# Editing a minibinder against a Streptomyces lipocalin-like protein

The site on this lipocalin-like domain-containing protein from Streptomyces pathocidini posed a problem of mixed chemistry. Its strands and loops presented aliphatic and aromatic side chains among charged groups and exposed backbone. A binder had to cover the greasy surface while compensating any polar groups it cut off from water.

Target sequence: MMVLSAAQLVGTWTLETVTVTRPGSTITLRNPDVSGMLCYSPDHHLLAMIRLSKAPPAAGSFPLPEFIAYAGCAAISGDQIECRVQIGSDRALVGSVQTRMAVLRDHQLHLSTSYMESEAVLTWRKAAS

Starting 75-residue minibinder: SKLEKIKKIIKKINELLEHNPPSEGGEEFKQLIEELYRLLEEVGDDDEEVKKYKKEFEKFKEIYIIFKAFGIYDT

Structure prediction before any mutation:
């Protein structure tokens, strides 16, 4: 198994897809329904900005935030990234700890979280230039 | 009864989702989902009504995980 390093994470990433998997179902959101940018700095700060323009089918008419942004200090431990949020677009984000499993494969960074038998994976690609 | 508790929890979750932004109701949403899970595990799945409620539960989990993935809900 390849161990993710901070050097590999450094840079700017653009969001390609959000995939939600559960027993018997997979839903994928992509541009233009979702877009985002993530930046990881050499001094171990993470900035993320995500826009979700369309509700997932299961959500129905549930009101969605148009824009989610946060930034904070982030550390890598094994295959996990843990971000302690210092500033965010929503009051609930500030002071929270965001933990993601991280897999780097085929020039894509997969950041995932799970709850019970469901998994959500945000797939990021290194920005050109 | 457990079935009546299940129905009440589903009603509360639907009301929460209709009236609150995700960030304001996240902890309550999580707690309701976990109580719903516990009750559904105790009831089994031999009844069509229970199967309907389990389908609702799967929907709520999907909504929760999406907002968790966007950082709206913390761990």
């Amino acid at each position: 198994m390849m161990v993710l390093s901070a050097a590999q994470l450094v840079g700017t990433w653009t969001l390609e897809t959000v995939t939600v998997t559960r027993p018997g179902s997979t839903i994928t959101l992509r541009n233009p329904d979702v877009s985002g940018m993530l930046c990881y700095s050499p001094d171990h700060h993470l900035l993320a900005m995500i826009r979700l323009s369309k509700a997932p089918p299961a959500a129905g008419s549930f009101p969605l935030p148009e824009f989610i942004a946060y930034a904070g200090c982030a550390a890598i431990s094994g295959d996990q990234i843990e971000c302690r949020v210092q500033i965010g677009s929503d009051r609930a984000l500030v002071g929270s700890v965001q933990t993601r499993m991280a897999v780097l494969r085929d020039h894509q960074l997969h950041l995932s979280t799970s709850y019970m038998e469901s998994e959500a994976v945000l797939t990021w690609r290194k920005a050109a230039s | 009864s457990k079935l009546e508790k299940i129905k009440k929890i589903i009603k509360k979750i639907n009301e929460l989702l209709e009236h609150n932004p995700p960030s304001e109701g996240g902890e309550e949403f999580k707690q309701l989902i976990e109580e719903l899970y516990r009750l559904l595990e105790e009831v089994g799945d031999d009844d069509e009504e229970v199967k309907k409620y389990k389908k609702e539960f799967e929907k709520f989990k999907e909504i929760y995980i999406i907002f968790k993935a966007f950082g709206i809900y913390d761990t």

The starting binder made most of its contacts through helix 3, while helix 1 met target Phe62 and helix 2 met target Tyr115 and Met116. Each mutant was made from, and compared with, the best design so far, called the baseline. All structures and outcomes came from computation, not experiment.

## Ala69→Asp

The Ala69→Asp mutant was expected to bind far less tightly than the baseline. In helix 3, the backbone of Ala69 had hydrogen-bonded to target Arg100. The mutant could not be placed reliably on the target, so its contacts were unknown. A carboxylate may have been too large or too costly to bury here, even near an arginine. Alanine stayed.

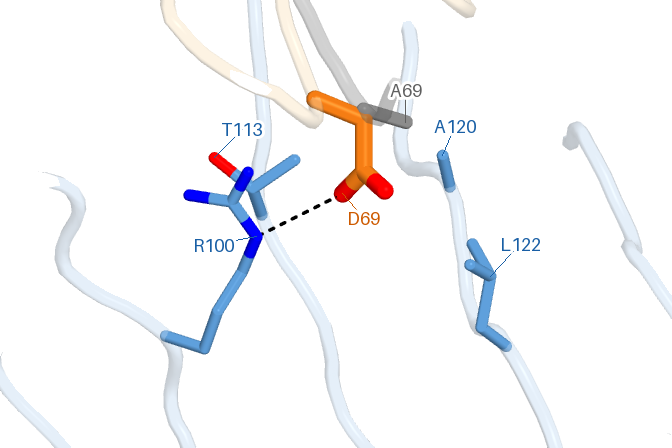
Ala69→Asp with target Arg100, Thr113, Ala120 and Leu122, showing the old side chain in gray, the new in orange and target residues in blue. Here and below, any dashes link polar atoms that lie close in one sampled model; the text follows the consensus of the predictions, so the two can differ.

## Ile65→Leu

The Ile65→Leu mutant showed better predicted binding and became the baseline. Both side chains sat on helix 3 against target Thr113, Ser114, Tyr115, Ser118, Glu119 and Ala120. The unchanged partners left the gain unexplained, although leucine, which branches farther from the backbone, may have fitted that surface more comfortably.

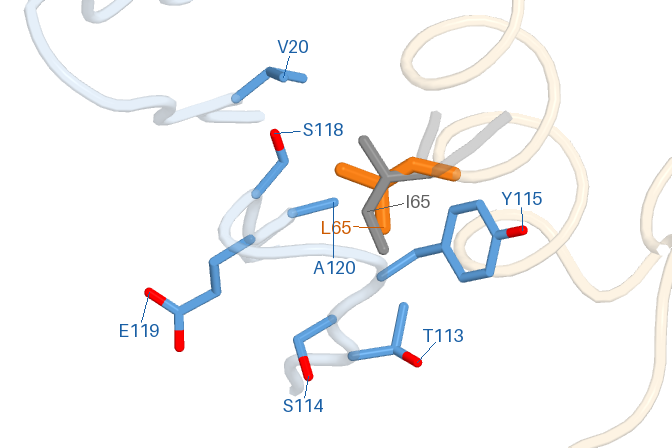
Ile65→Leu among target Val20, Thr113 to Tyr115 and Ser118 to Ala120.

## Glu18→Gln and Asp74→Ala

This double mutant probably bound better, according to the prediction, and both edits were carried forward. On helix 1, Gln18 rested against target Phe62, whereas Glu18 had lacked a lasting partner. In the binder's tail, Asp74 had lain against target Ser96 and Val97, which Ala74 only grazed. Shedding charge beside hydrophobic groups may have outweighed the lost hydrogen bond from binder Gly71 to target Gln98, but neither edit was tested alone.

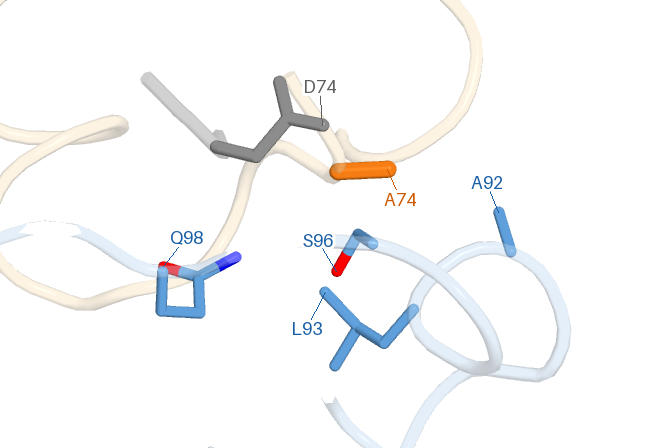
Asp74→Ala near target Ala92, Leu93, Ser96 and Gln98, with the old binder superimposed on the new pose.

## Leu17→Met

The Leu17→Met mutant was predicted to hold the target much less tightly and was dropped. Leu17, on helix 1, had leaned on the ring of target Phe62, and with methionine no dependable complex emerged. Both residues are hydrophobic, so leucine's compact, branched shape may have mattered, either against the ring or within the binder's own fold.

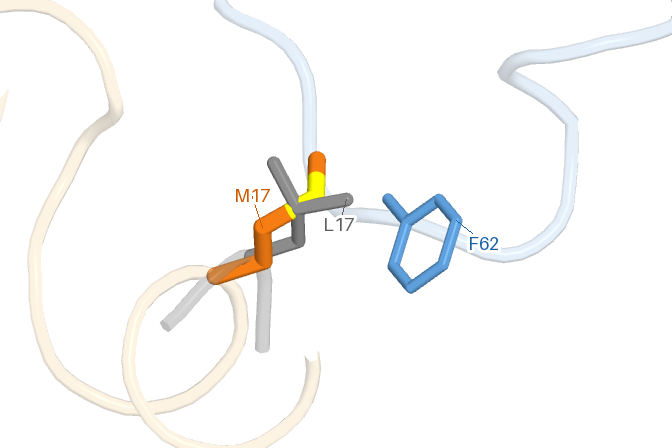
Leu17→Met beside target Phe62, with the mutant superimposed on the earlier design's pose.

## Ile66→Tyr

The Ile66→Tyr mutant showed essentially unchanged computed binding. Tyrosine covered target Val20 and Pro56 from helix 3, as isoleucine had, while nearby binder Ile63 lost contact with target Ala58. The position apparently had room for an aromatic ring but drew no net benefit from it, and the baseline kept isoleucine.

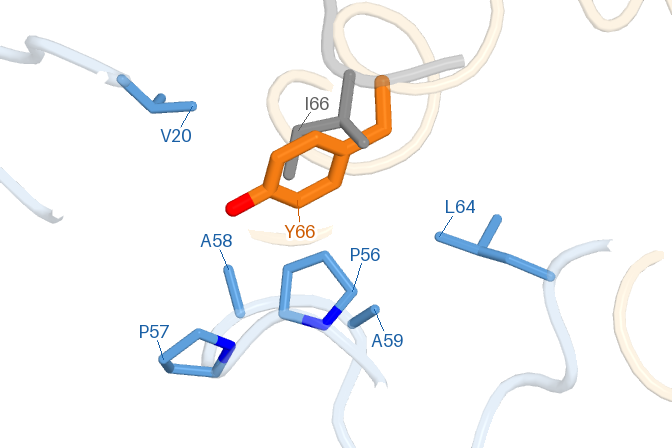
Ile66→Tyr with target Val20, Pro56 to Ala59 and Leu64.

## Glu24→Ile

As modelled, the Glu24→Ile mutant probably bound far worse. Glu24, in the loop after helix 1, had only brushed target Ala92, and isoleucine found no regular partner. Elsewhere, hydrogen bonds from binder Ser23 to target Asp90 and from binder Glu34 to target Tyr115 disappeared, although binder Phe67 and Phe70 gained packing. A hydrophobic residue may have disturbed the loop and shifted the binder. The edit was discarded.

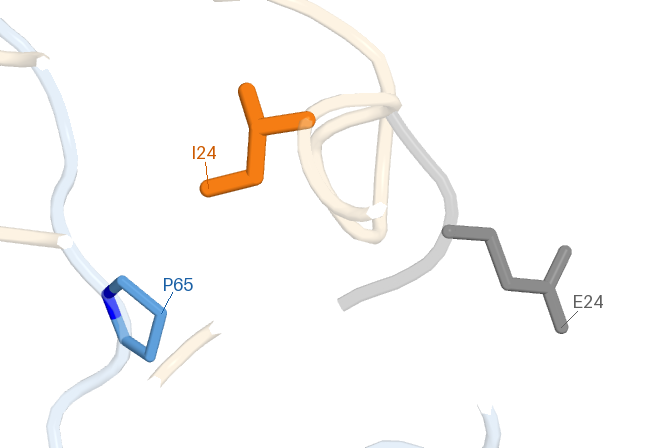
Glu24→Ile and target Pro65, with the old binder overlaid on the new pose.

## Glu34→Asn and Leu65→Phe

This pair was expected to weaken binding greatly and was not kept. Glu34 on helix 2 had hydrogen-bonded to target Tyr115, and Leu65 had fitted against target Thr113, Ser114 and Ser118 to Ala120. The mutant's binding mode was uncertain. Asparagine may have been too short or phenylalanine too bulky, but their effects could not be separated.

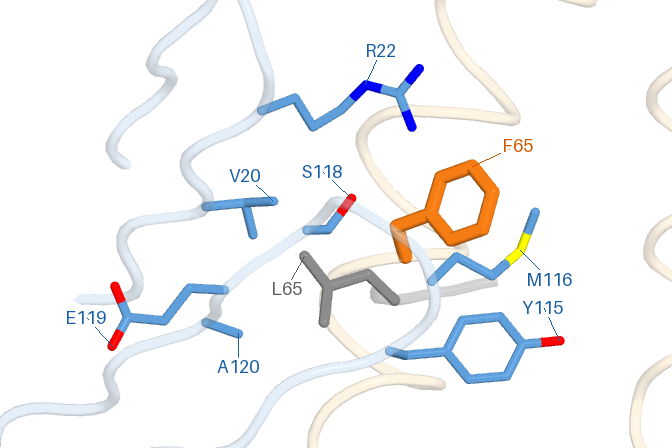
Leu65→Phe with target Val20, Arg22, Tyr115, Met116 and Ser118 to Ala120.

## Glu24→Asp

The Glu24→Asp mutant showed improved predicted binding and became the baseline. Aspartate, like glutamate, merely skimmed target Ala92, but its loop changed partners. Binder Asn20 gained a hydrogen bond to the backbone of target Pro63, and binder Pro21 settled against target Asp90, which lost its bond to binder Ser23. Taken with the isoleucine result, this suggested that a short acidic residue favored a useful loop shape.

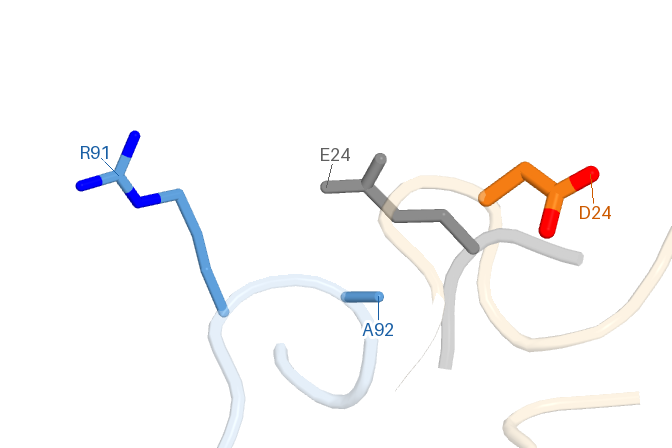
Glu24→Asp near target Arg91 and Ala92.

## Leu17→Phe

The Leu17→Phe mutant probably bound worse, by the computed comparison, so leucine remained. The new ring reached target Pro63 as well as Phe62, but binder Asn20 and Pro21 lost their recently gained contacts. The larger side chain may have bought its extra packing by displacing the adjacent loop.

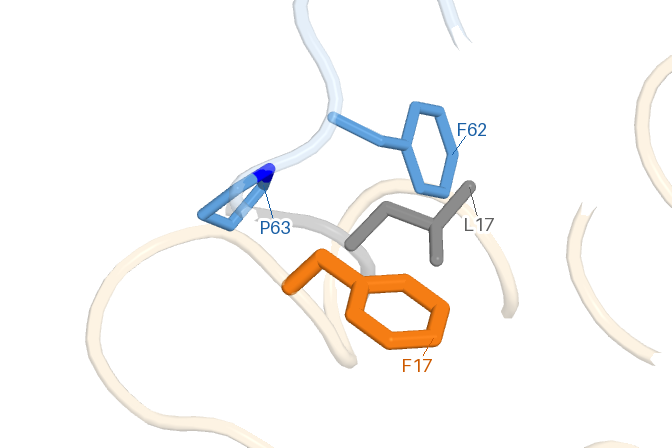
Leu17→Phe beside target Phe62 and Pro63.

## Pro22→Ala

The Pro22→Ala mutant was predicted to bind less tightly than the baseline and was set aside. At this loop position, either residue made only glancing contact with target Asp90 and Ala92. Binder Asn20 and Pro21, however, let go of target Pro63 and Asp90. Proline restricts backbone rotation, so it plausibly served to hold those neighbors in place.

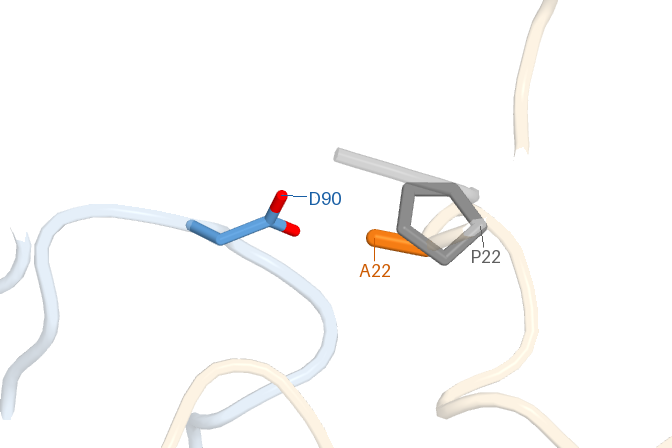
Pro22→Ala near target Asp90.

## Lys68→His and Tyr73→Asp

This double mutant showed far poorer modelled binding, and neither edit was retained. Lys68 on helix 3 had lain against target Thr113, with its backbone bonded to target Arg100. In the tail, the backbone of Tyr73 had bonded to target Gln98. No trustworthy arrangement was found for the mutant. Side-chain changes can unsettle backbone hydrogen bonds by altering local shape, and either edit might have done so.

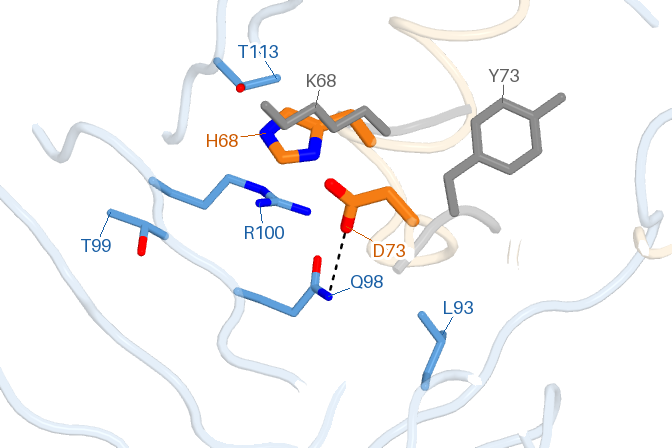
Lys68→His and Tyr73→Asp with target Leu93, Gln98 to Arg100 and Thr113.

## Leu65→Thr

The Leu65→Thr mutant probably bound better, as modelled, and became the baseline. Threonine preserved the packing against target Ser114 and Ser118 to Ala120. It also hydrogen-bonded to the backbone of target Tyr115, while its own backbone bonded to target Thr113. Nearby, binder Lys61 gained a salt bridge to target Glu117, although binder Glu58 brought a like charge close to that residue. The hydroxyl seemingly satisfied a polar group that leucine and isoleucine could only cover.

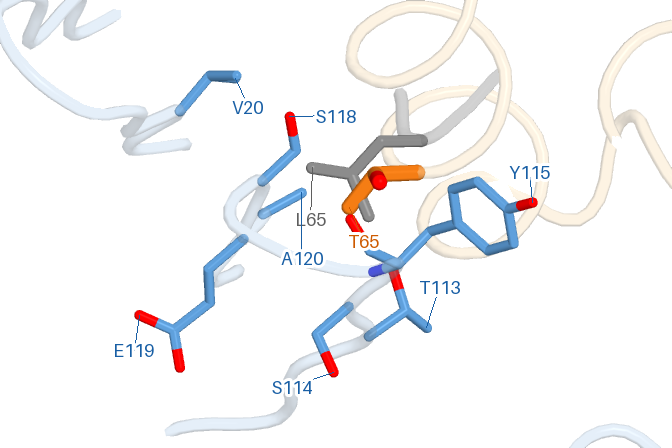
Leu65→Thr among target Val20, Thr113 to Tyr115 and Ser118 to Ala120.

## Pro22→Val

The Pro22→Val mutant was expected to bind much less tightly, and proline stayed. Valine pressed against target Asp90, which proline had scarcely reached. Yet binder Pro21 lost its packing with target Pro65 and Asp90, and binder Asn20 lost its bond to target Pro63. As with alanine, loop shape appeared to matter more than direct contact.

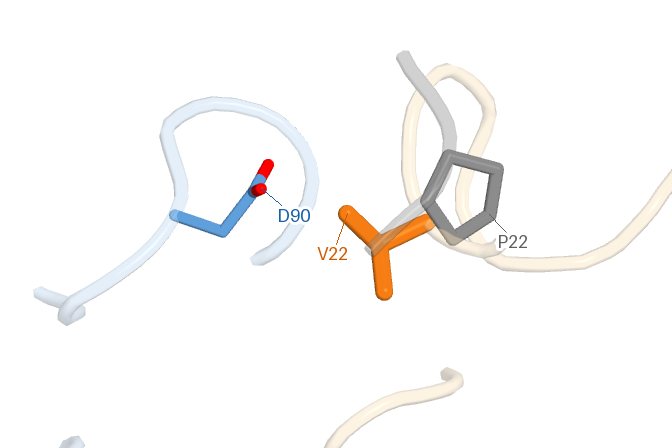
Pro22→Val beside target Asp90.

## Thr65→Leu and Thr75→Asp

This pair showed much poorer predicted binding and was rejected. The binder's terminal Thr75 had no consistent partner, whereas Asp75 formed a salt bridge with target Arg100 and a hydrogen bond to the backbone of target Thr99. Leu65 still packed but gave up threonine's hydrogen bonds. The earlier comparison at that position suggested that this loss contributed, though the pair alone could not reveal the aspartate's share.

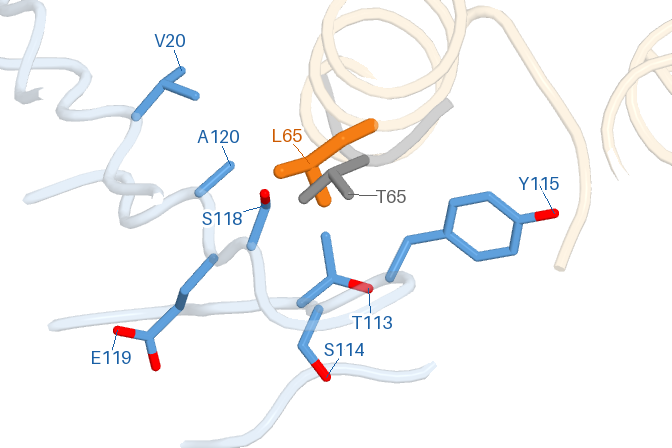
Thr65→Leu with target Val20, Thr113 to Tyr115 and Ser118 to Ala120.

## Thr75→Asp

The single Thr75→Asp mutant probably bound worse, according to the model, and was not adopted. The previously unengaged terminus hydrogen-bonded to target Val97 and Thr99. Meanwhile, binder Lys68 lost its bond to the backbone of target Ser114, and binder Pro21 and Ala74 left target Pro65 and Leu93, respectively. Anchoring the tail may have pulled other contacts out of alignment. The setback was smaller than when Thr65→Leu accompanied it.

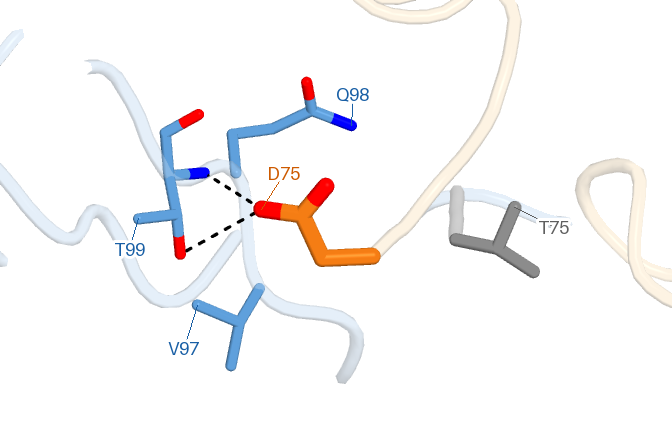
Thr75→Asp beside target Val97, Gln98 and Thr99.

## Asn14→Val and Thr65→Leu

This double mutant was predicted to bind less tightly, leaving the baseline unchanged. On helix 1, valine remained at the fringe of target Phe62, as asparagine had. Leu65 again lacked threonine's hydrogen bonds, and the salt bridge from binder Lys61 to target Glu117 vanished. Losing threonine could account for the decline, but Asn14→Val was never tested separately.

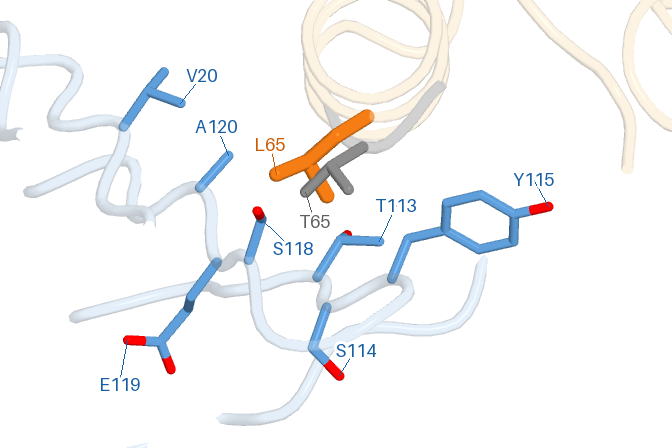
Thr65→Leu amid target Val20, Thr113 to Tyr115 and Ser118 to Ala120.

## Glu18→Gln, Glu24→Asp, Ile65→Thr and Asp74→Ala together

The best design overall carried these edits and was predicted to bind far better than the starting binder, with a confidently modelled interface.

Final sequence: SKLEKIKKIIKKINELLQHNPPSDGGEEFKQLIEELYRLLEEVGDDDEEVKKYKKEFEKFKEIYTIFKAFGIYAT

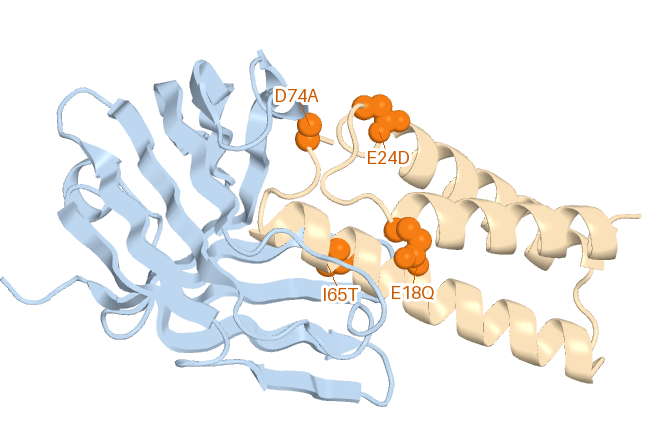
The final complex, with the target in pale blue, the binder in pale orange and side chains that differ from the start as orange spheres.

The predictions favored an interface carried by helix 3. Its hydrophobic residues included Ile63 against target Ala58, Ala59 and Phe62, Phe67 against target Ala59 and Leu64, and Phe70 against target Val18, Ile50, Leu52 and Leu122. Binder Lys61 and Glu62 added salt bridges to target Glu117 and Arg22, respectively. None of these binder residues was varied. Among those that were, position 65 did best with threonine, which could both pack and hydrogen-bond to the target backbone. Position 66 accepted isoleucine or tyrosine, and position 69 preferred small alanine to aspartate.

Outside that helix, the predictions favored binder Leu17 against target Phe62, rigid Pro22 and short, acidic Asp24 in the following loop, and neutral Gln18 and Ala74 as a pair. They argued against methionine or phenylalanine at binder position 17, isoleucine at 24 and aspartate at 75, as well as Asn34 paired with Phe65 and His68 paired with Asp73. Extra contact was generally a poor trade when it dislodged the binder's Asn20 or Pro21 from the target.